Interviewer: The target is a type II toxin-antitoxin system RelE/ParE family toxin from Cytophagales: MNYSVKWLPEAEITYAMVIGYLEENWTAKEINSFLNRTDEVISFISRNPKQYLYSKKKEVYRAVVTKQISLYYRIKLKEIELLVFWDSRQNPAKLKV

The starting binder is a nanobody: EVQLVESGGGVVQPGGSLRLSCAASGFTLSTAYNYWYRQAAGIERELIASISTTGKTNYVDSVKGRFTISRDNSENTMYLQMNSLRAEDTGLYYCAALYFDGSEGSFKRYWGQGTLVTVSS

Modelled complex:
């Protein structure tokens, strides 16, 4: 049974920021690889949301999308809420989950 | 309903030109990231060109300088101008859009059905 997936506003915004960075700085092959990898990770989350790293203190899950980009999400009843796409090169104090 | 419809494919000799169109309905193309892909027989579908929400373009090396992606916002249509066509450009060409679908609350990559380009002498 697949969970439904909902993108919260920060996830929408930060995903768009990553795409904008890739469109400006990377090859079409790298852009396509990121798009495909993100689809794959979200598909894995929707099928088995508890298999990724869990922070009990913050009550969120973290899935690695690429070497630099992680996706934070949480489980709410019958749906997955995508919270933020996070670039690990940023100051970790700015991560608001 | 979100829909993308490609047109403009056909048979052309090497060195020739074609213009592909991708008409969108159910959303505004300029709010999406727009892509052209191609698929040759027996090969995985390949991203060849992109145009961002701000109009920035990217191309794979094999088409750079020969192909031009563009968007006409008044017609809600994207184009691929293909010049100096080669036999290896033969394949099925798909348009795609990465769009935040507010009704589903998610980013989704939407696809057209494809239009065939054959380059042969």
């Amino acid at each position: 049974m697949n969970y439904s997936v909902k993108w919260l506003p920060e996830a929408e915004i930060t995903y768009a920021m990553v795409i904008g960075y890739l469109e400006e700085n990377w090859t079409a092959k790298e852009i396509n690889s990121f798009l495909n990898r993100t689809d794959e990770v979200i598909s894995f989350i929707s099928r088995n949301p508890k298999q990724y790293l869990y922070s009990k203190k913050k009550e969120v899950y973290r899935a690695v999308v690429t070497k630099q980009i992680s996706l934070y999400y949480r489980i709410k009843l019958k749906e997955i809420e995508l919270l933020v796409f996070w670039d690990s090169r940023q100051n970790p104090a700015k991560l608001k989950v | 309903e979100v829909q993308l419809v490609e047109s403009g494919g056909g048979v052309v000799q090497p060195g020739g030109s074609l213009r592909l169109s991708c008409a969108a309905s159910g959303f505004t193309l300029s709010t999406a990231y727009n892509y052209w892909y191609r698929q040759a027989a027996g090969i995985e579908r390949e991203l060849i060109a992109s145009i961002s929400t701000t109009g920035k373009t990217n191309y794979v090396d094999s088409v750079k300088g020969r192909f031009t992606i563009s968007r006409d916002n008044s017609e809600n249509t994207m184009y691929l101008q293909m010049n100096s066509l080669r036999a290896e450009d033969t394949g099925l060409y798909y348009c795609a859009a990465l769009y935040f679908d507010g009704s589903e609350g998610s980013f989704k990559r939407y696809w057209g059905q494809g239009t065939l380009v054959t380059v042969s002498s």

Where do they meet?

Designer: Mostly on the target's helices, from Glu12 to Asp39, and at its strand residue Trp7. The binder uses all three CDR loops and some framework. All structures and binding effects here are computed, not measured.

Interviewer: What about leucine 98 to phenylalanine, in CDR3? The leucine rests against target Tyr15 and Ile19.

Designer: That mutant is predicted to bind worse. The ring keeps those neighbors and reaches target Leu35, so the contacts don't explain the decline.

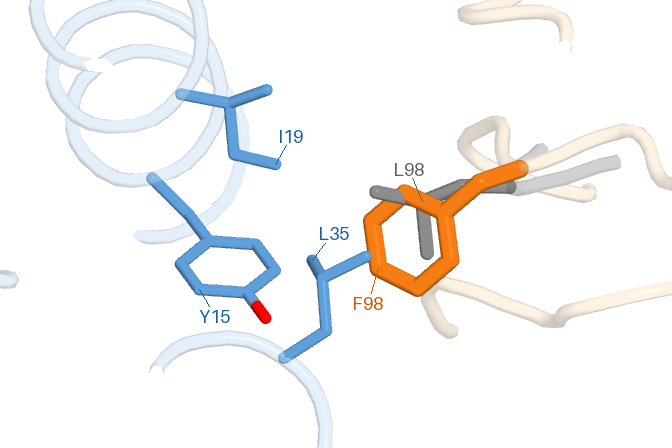
Leucine 98 to phenylalanine near target Tyr15, Ile19 and Leu35, with the old side chain gray, the new orange and target residues blue. In every panel, a dashed line is a polar contact in that particular model; the text counts only contacts that most of the models share.

Interviewer: And phenylalanine 107 to arginine? This CDR3 ring touches target Trp7, Glu12 and Tyr15.

Designer: The calculation disfavors it. Arginine still meets Trp7 and Tyr15 but loses Glu12, despite their opposite charges. The patch probably prefers a ring.

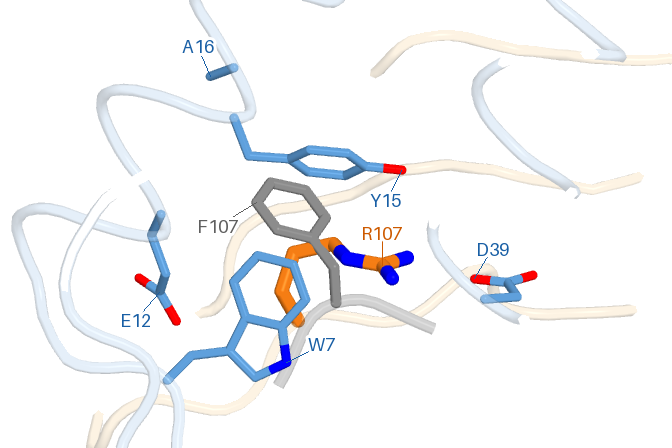
Phenylalanine 107 to arginine, beside target Trp7, Glu12 and Tyr15.

Interviewer: Arg109 in CDR3 hydrogen-bonds to target Asn32 and Asn36, lies against Leu35 and forms a salt bridge with Asp39. What about arginine 109 to asparagine?

Designer: It is predicted to impair binding severely, and no reliable bound structure emerges. Short, neutral asparagine presumably cannot span those partners or balance the acid.

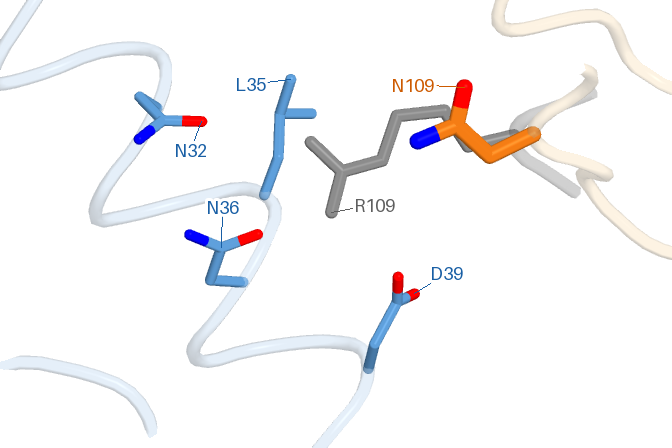
Arginine 109 to asparagine, with target Asn32, Leu35, Asn36 and Asp39.

Interviewer: Take asparagine 58 to tryptophan with glutamate 104 to valine. The CDR2 asparagine hydrogen-bonds to the backbone of target Glu23; the CDR3 glutamate has no lasting contact.

Designer: This is expected to be a weaker binder. Tryptophan trades that bond for contact with target Ala28, valine grazes target Val5, and binder Ser50 loses its bond to Glu23. Lost hydrogen bonds may matter, but neither mutation can be singled out.

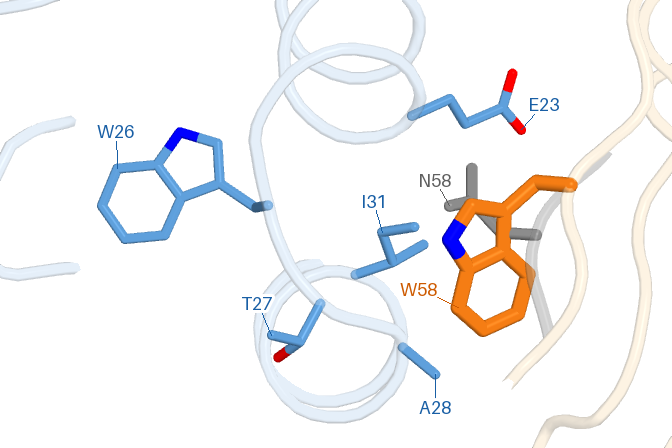
Asparagine 58 to tryptophan, near target Glu23, Trp26 and Ala28.

Interviewer: Back at the ring touching target Trp7, Glu12 and Tyr15, what about phenylalanine 107 to valine?

Designer: It is predicted to be very harmful. The binder cannot be placed with confidence, perhaps because valine is too small to cover that surface.

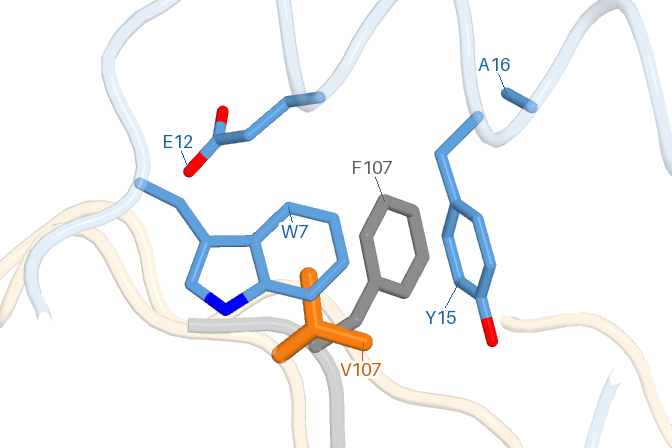
Phenylalanine 107 to valine, with target Trp7, Glu12, Tyr15 and Ala16.

Interviewer: Suppose phenylalanine 107 to valine comes with tyrosine 33 to tryptophan. That CDR1 tyrosine contacts target Ile19 and Glu23.

Designer: The pair is strongly disfavored by the calculation, again with an uncertain placement. Valine alone does the same, so we learn only that tryptophan does not rescue it.

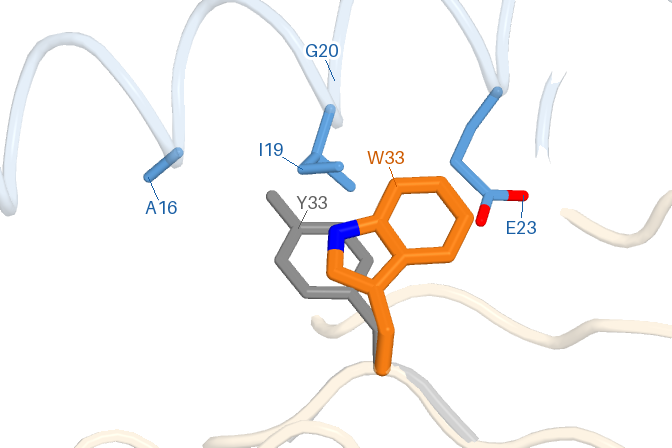
Tyrosine 33 to tryptophan, laid onto the earlier design's pose near target Ile19 and Glu23.

Interviewer: What about glycine 105 to glutamate? Its CDR3 backbone hydrogen-bonds to that of target Trp7.

Designer: It is predicted to be harmless, without a gain, so the start remains the best design so far. Glutamate keeps the backbone bond and adds a salt bridge to target Lys6, while binder Tyr35 loses its bond to target Glu23. These may cancel.

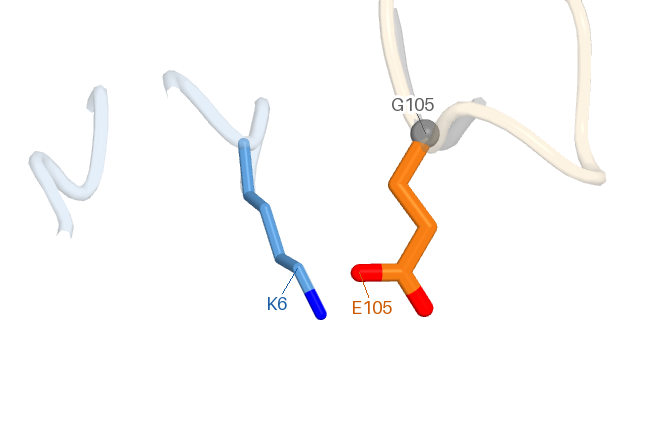
Glycine 105 to glutamate, beside target Lys6.

Interviewer: And tyrosine 35 to isoleucine, in CDR1? Besides bonding to target Glu23, the tyrosine leans on Leu35.

Designer: That mutant is predicted to bind far worse and yields no trustworthy complex. Isoleucine lacks both the hydroxyl and the ring's reach, and either loss could matter.

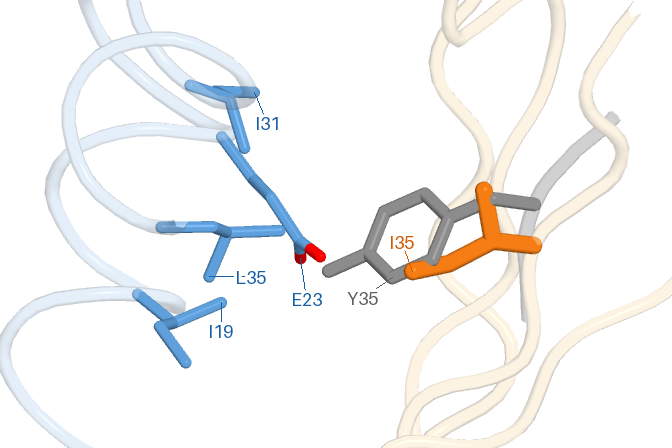
Tyrosine 35 to isoleucine, among target Ile19, Glu23, Ile31 and Leu35.

Interviewer: How about serine 106 to alanine, where CDR3 sits against target Trp7?

Designer: It is predicted to improve binding and is carried forward. The contact is unchanged, but a small nonpolar methyl may suit the tryptophan ring better than a side chain whose hydroxyl seeks water.

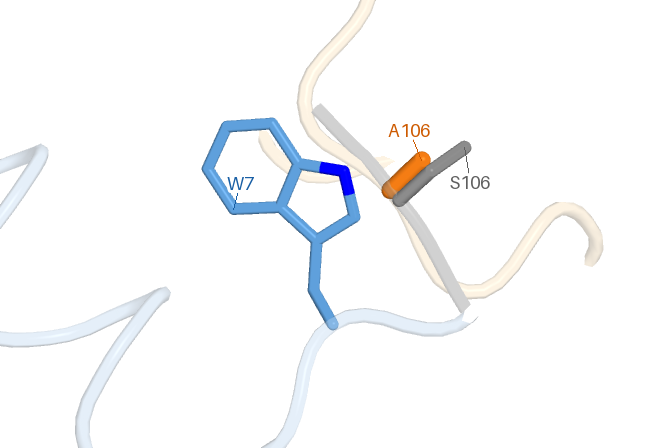
Serine 106 to alanine, against target Trp7.

Interviewer: On that background, what about phenylalanine 107 to tryptophan, at the patch of target Trp7, Glu12 and Tyr15?

Designer: This is expected to be a much stronger binder and becomes the best design so far. Tryptophan covers target Trp7, Tyr15 and Ala16 and hydrogen-bonds to the backbone of Glu12. A broader ring with an NH donor apparently outweighs the loss of binder Gly105's backbone bond.

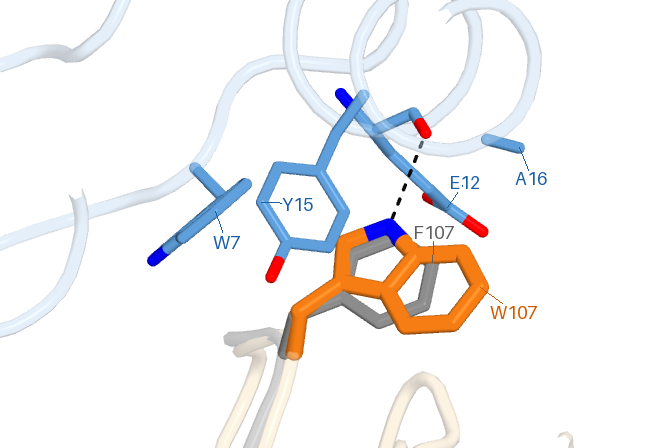
Phenylalanine 107 to tryptophan, with target Trp7, Glu12, Tyr15 and Ala16.

Interviewer: What does arginine 109 to asparagine do now? Here the arginine engages target Leu35, Asn36 and Asp39.

Designer: Again it is predicted to be very harmful. Asparagine holds no persistent contact, suggesting that the gains elsewhere cannot replace this anchor.

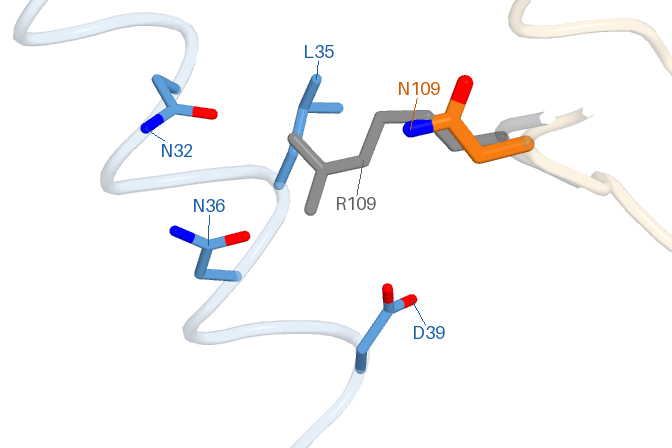
Arginine 109 to asparagine, near target Leu35, Asn36 and Asp39.

Interviewer: And alanine 106 to isoleucine, at the contact with target Trp7?

Designer: The calculation strongly disfavors it. Isoleucine still touches Trp7, but binder Phe100 no longer does. The branched side chain probably crowds a space where serine and alanine fit.

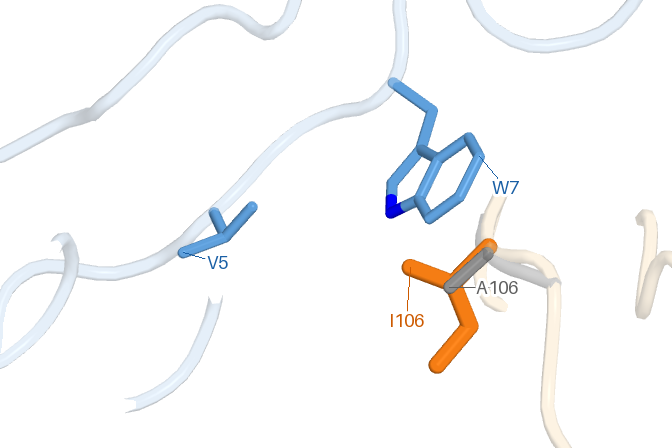
Alanine 106 to isoleucine, beside target Val5 and Trp7.

Interviewer: Consider glycine 102 to arginine with glutamate 104 to isoleucine. Neither original CDR3 residue consistently touches the target.

Designer: Together they are predicted to be helpful, and both are kept. Arginine forms a salt bridge with target Glu12, while isoleucine finds no regular partner. Binder Leu98 gains target Leu35, and binder Tyr35 loses its hydrogen bond. Adding positive charge and removing negative charge could each suit this acidic site, so the credit stays with the pair.

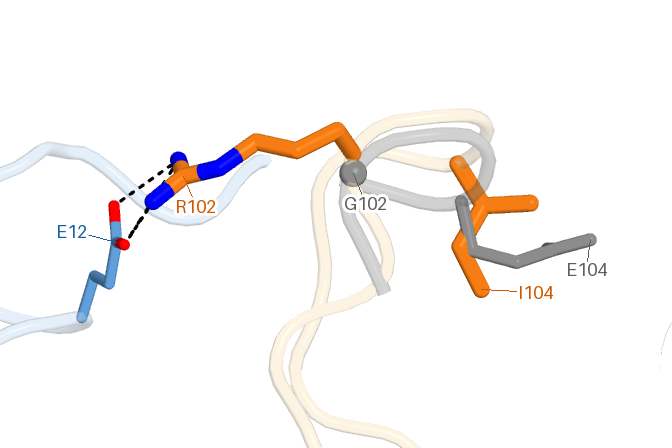
Glycine 102 to arginine and glutamate 104 to isoleucine, with target Glu12.

Interviewer: What about lysine 56 to arginine plus arginine 109 to lysine? The CDR2 lysine touches target Glu24; the arginine spans target Asn32, Leu35, Asn36 and Asp39.

Designer: The mutant is predicted to bind far worse. Binder Arg56 keeps its contact, but Lys109 loses the salt bridge and only brushes the other partners. Charge alone seems insufficient at 109, though the mutations are not separated.

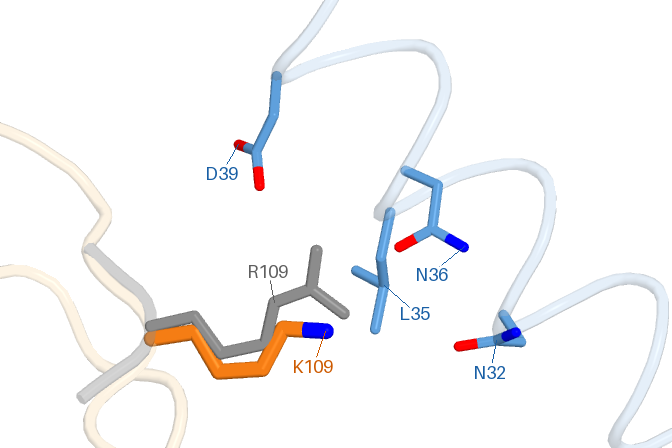
Arginine 109 to lysine, with target Asn32, Leu35, Asn36 and Asp39.

Interviewer: And phenylalanine 100 to tryptophan? That CDR3 ring lies on target Trp7 and Glu12.

Designer: It is predicted to impair binding. Tryptophan keeps those contacts and hydrogen-bonds to Glu12, but binder Arg102 loses its salt bridge there, possibly a poor exchange.

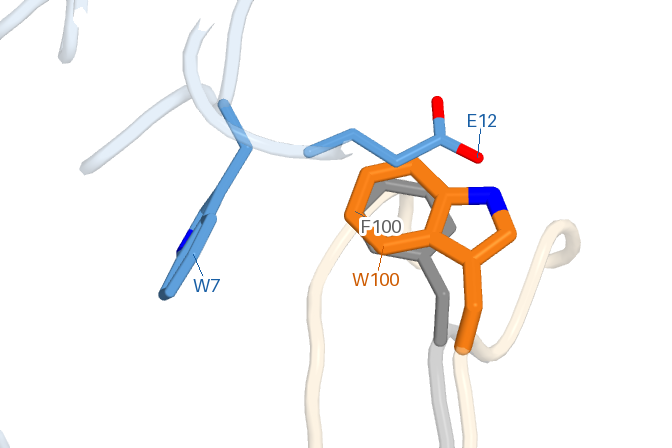
Phenylalanine 100 to tryptophan, beside target Trp7 and Glu12.

Interviewer: How about arginine 102 to serine with arginine 109 to asparagine? The arginines pair with target Glu12 and Asp39, respectively.

Designer: That is expected to be a much weaker binder. Neither replacement stays in contact, and framework residues Tyr37 and Leu47 lose some packing. The mutation at 109 could account for this alone, leaving the serine's share unknown.

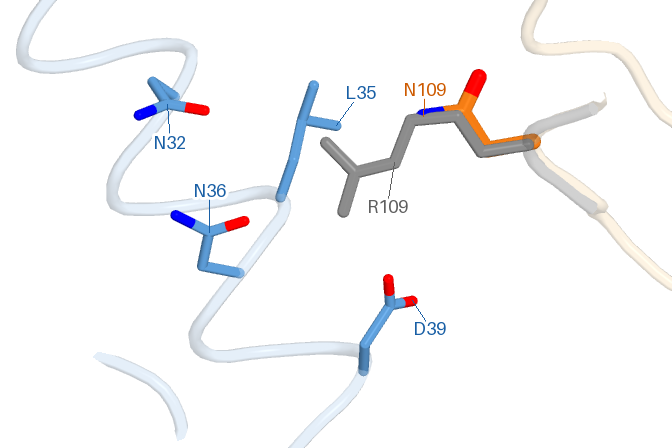
Arginine 109 to asparagine in the double mutant, near target Asn32, Asn36 and Asp39.

Interviewer: What about tryptophan 107 to tyrosine? The tryptophan covers target Trp7, Tyr15 and Ala16 and bonds to Glu12's backbone.

Designer: It is disfavored by the calculation. Tyrosine touches Trp7, Glu12 and Tyr15 but misses Ala16 and the hydrogen bond. Binder Gly105 regains its backbone bond, apparently too little to compensate.

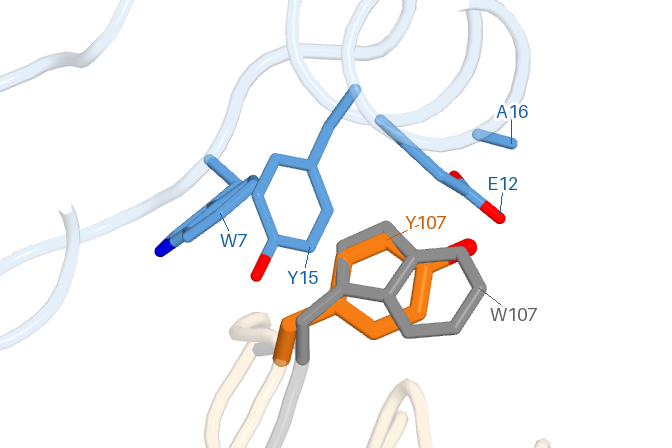
Tryptophan 107 to tyrosine, with target Trp7, Glu12, Tyr15 and Ala16.

Interviewer: And phenylalanine 100 to leucine, replacing the ring on target Trp7 and Glu12?

Designer: It is predicted to bind worse. Leucine keeps Glu12 but loses Trp7. Taken with the tryptophan mutant, this suggests that phenylalanine reaches far enough without disturbing its neighbors.

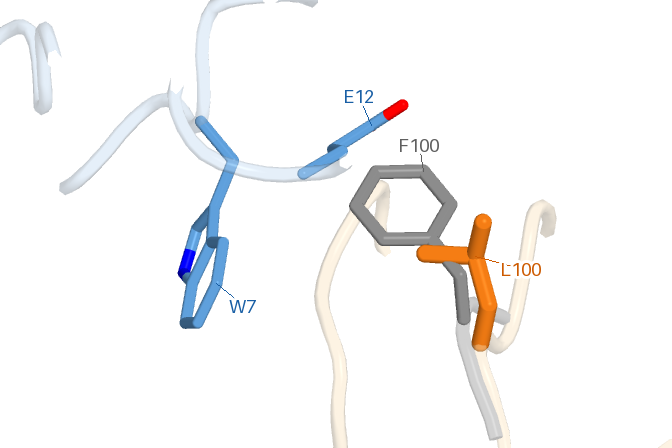
Phenylalanine 100 to leucine, beside target Trp7 and Glu12.

Interviewer: Which design ranks best overall?

Designer: The one combining serine 106 to alanine, phenylalanine 107 to tryptophan, glycine 102 to arginine and glutamate 104 to isoleucine. It is predicted to bind far better than the start, with a confidently modelled interface.

Its sequence is: EVQLVESGGGVVQPGGSLRLSCAASGFTLSTAYNYWYRQAAGIERELIASISTTGKTNYVDSVKGRFTISRDNSENTMYLQMNSLRAEDTGLYYCAALYFDRSIGAWKRYWGQGTLVTVSS

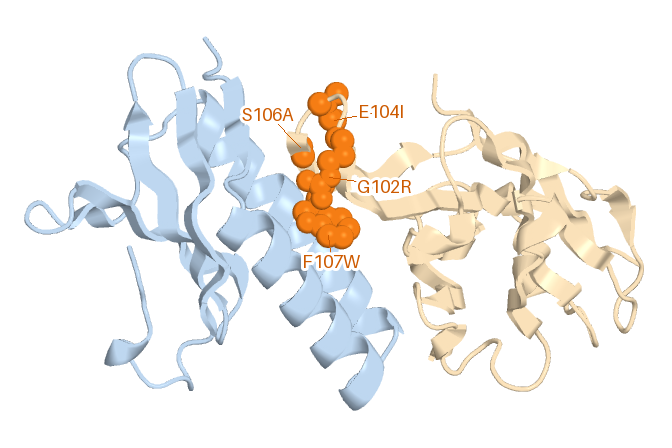
The final complex, with the target pale blue, the binder pale orange and side chains that differ from the start as orange spheres.

Interviewer: So what does this target want from a binder?

Designer: The predictions favor CDR3 anchors: tryptophan at 107 against target Trp7, Tyr15 and Ala16, and arginine at 109 reaching target Asn32, Asn36 and Asp39. Around them, they favor small alanine at 106, phenylalanine at 100, leucine at 98, and arginine at 102 together with isoleucine at 104. In CDR1, they prefer tyrosine to isoleucine at 35.

They argue against shortening 109, removing the ring at 107, or adding bulk at 98, 100 or 106. An extra contact is not enough by itself, especially when it costs a neighbor one.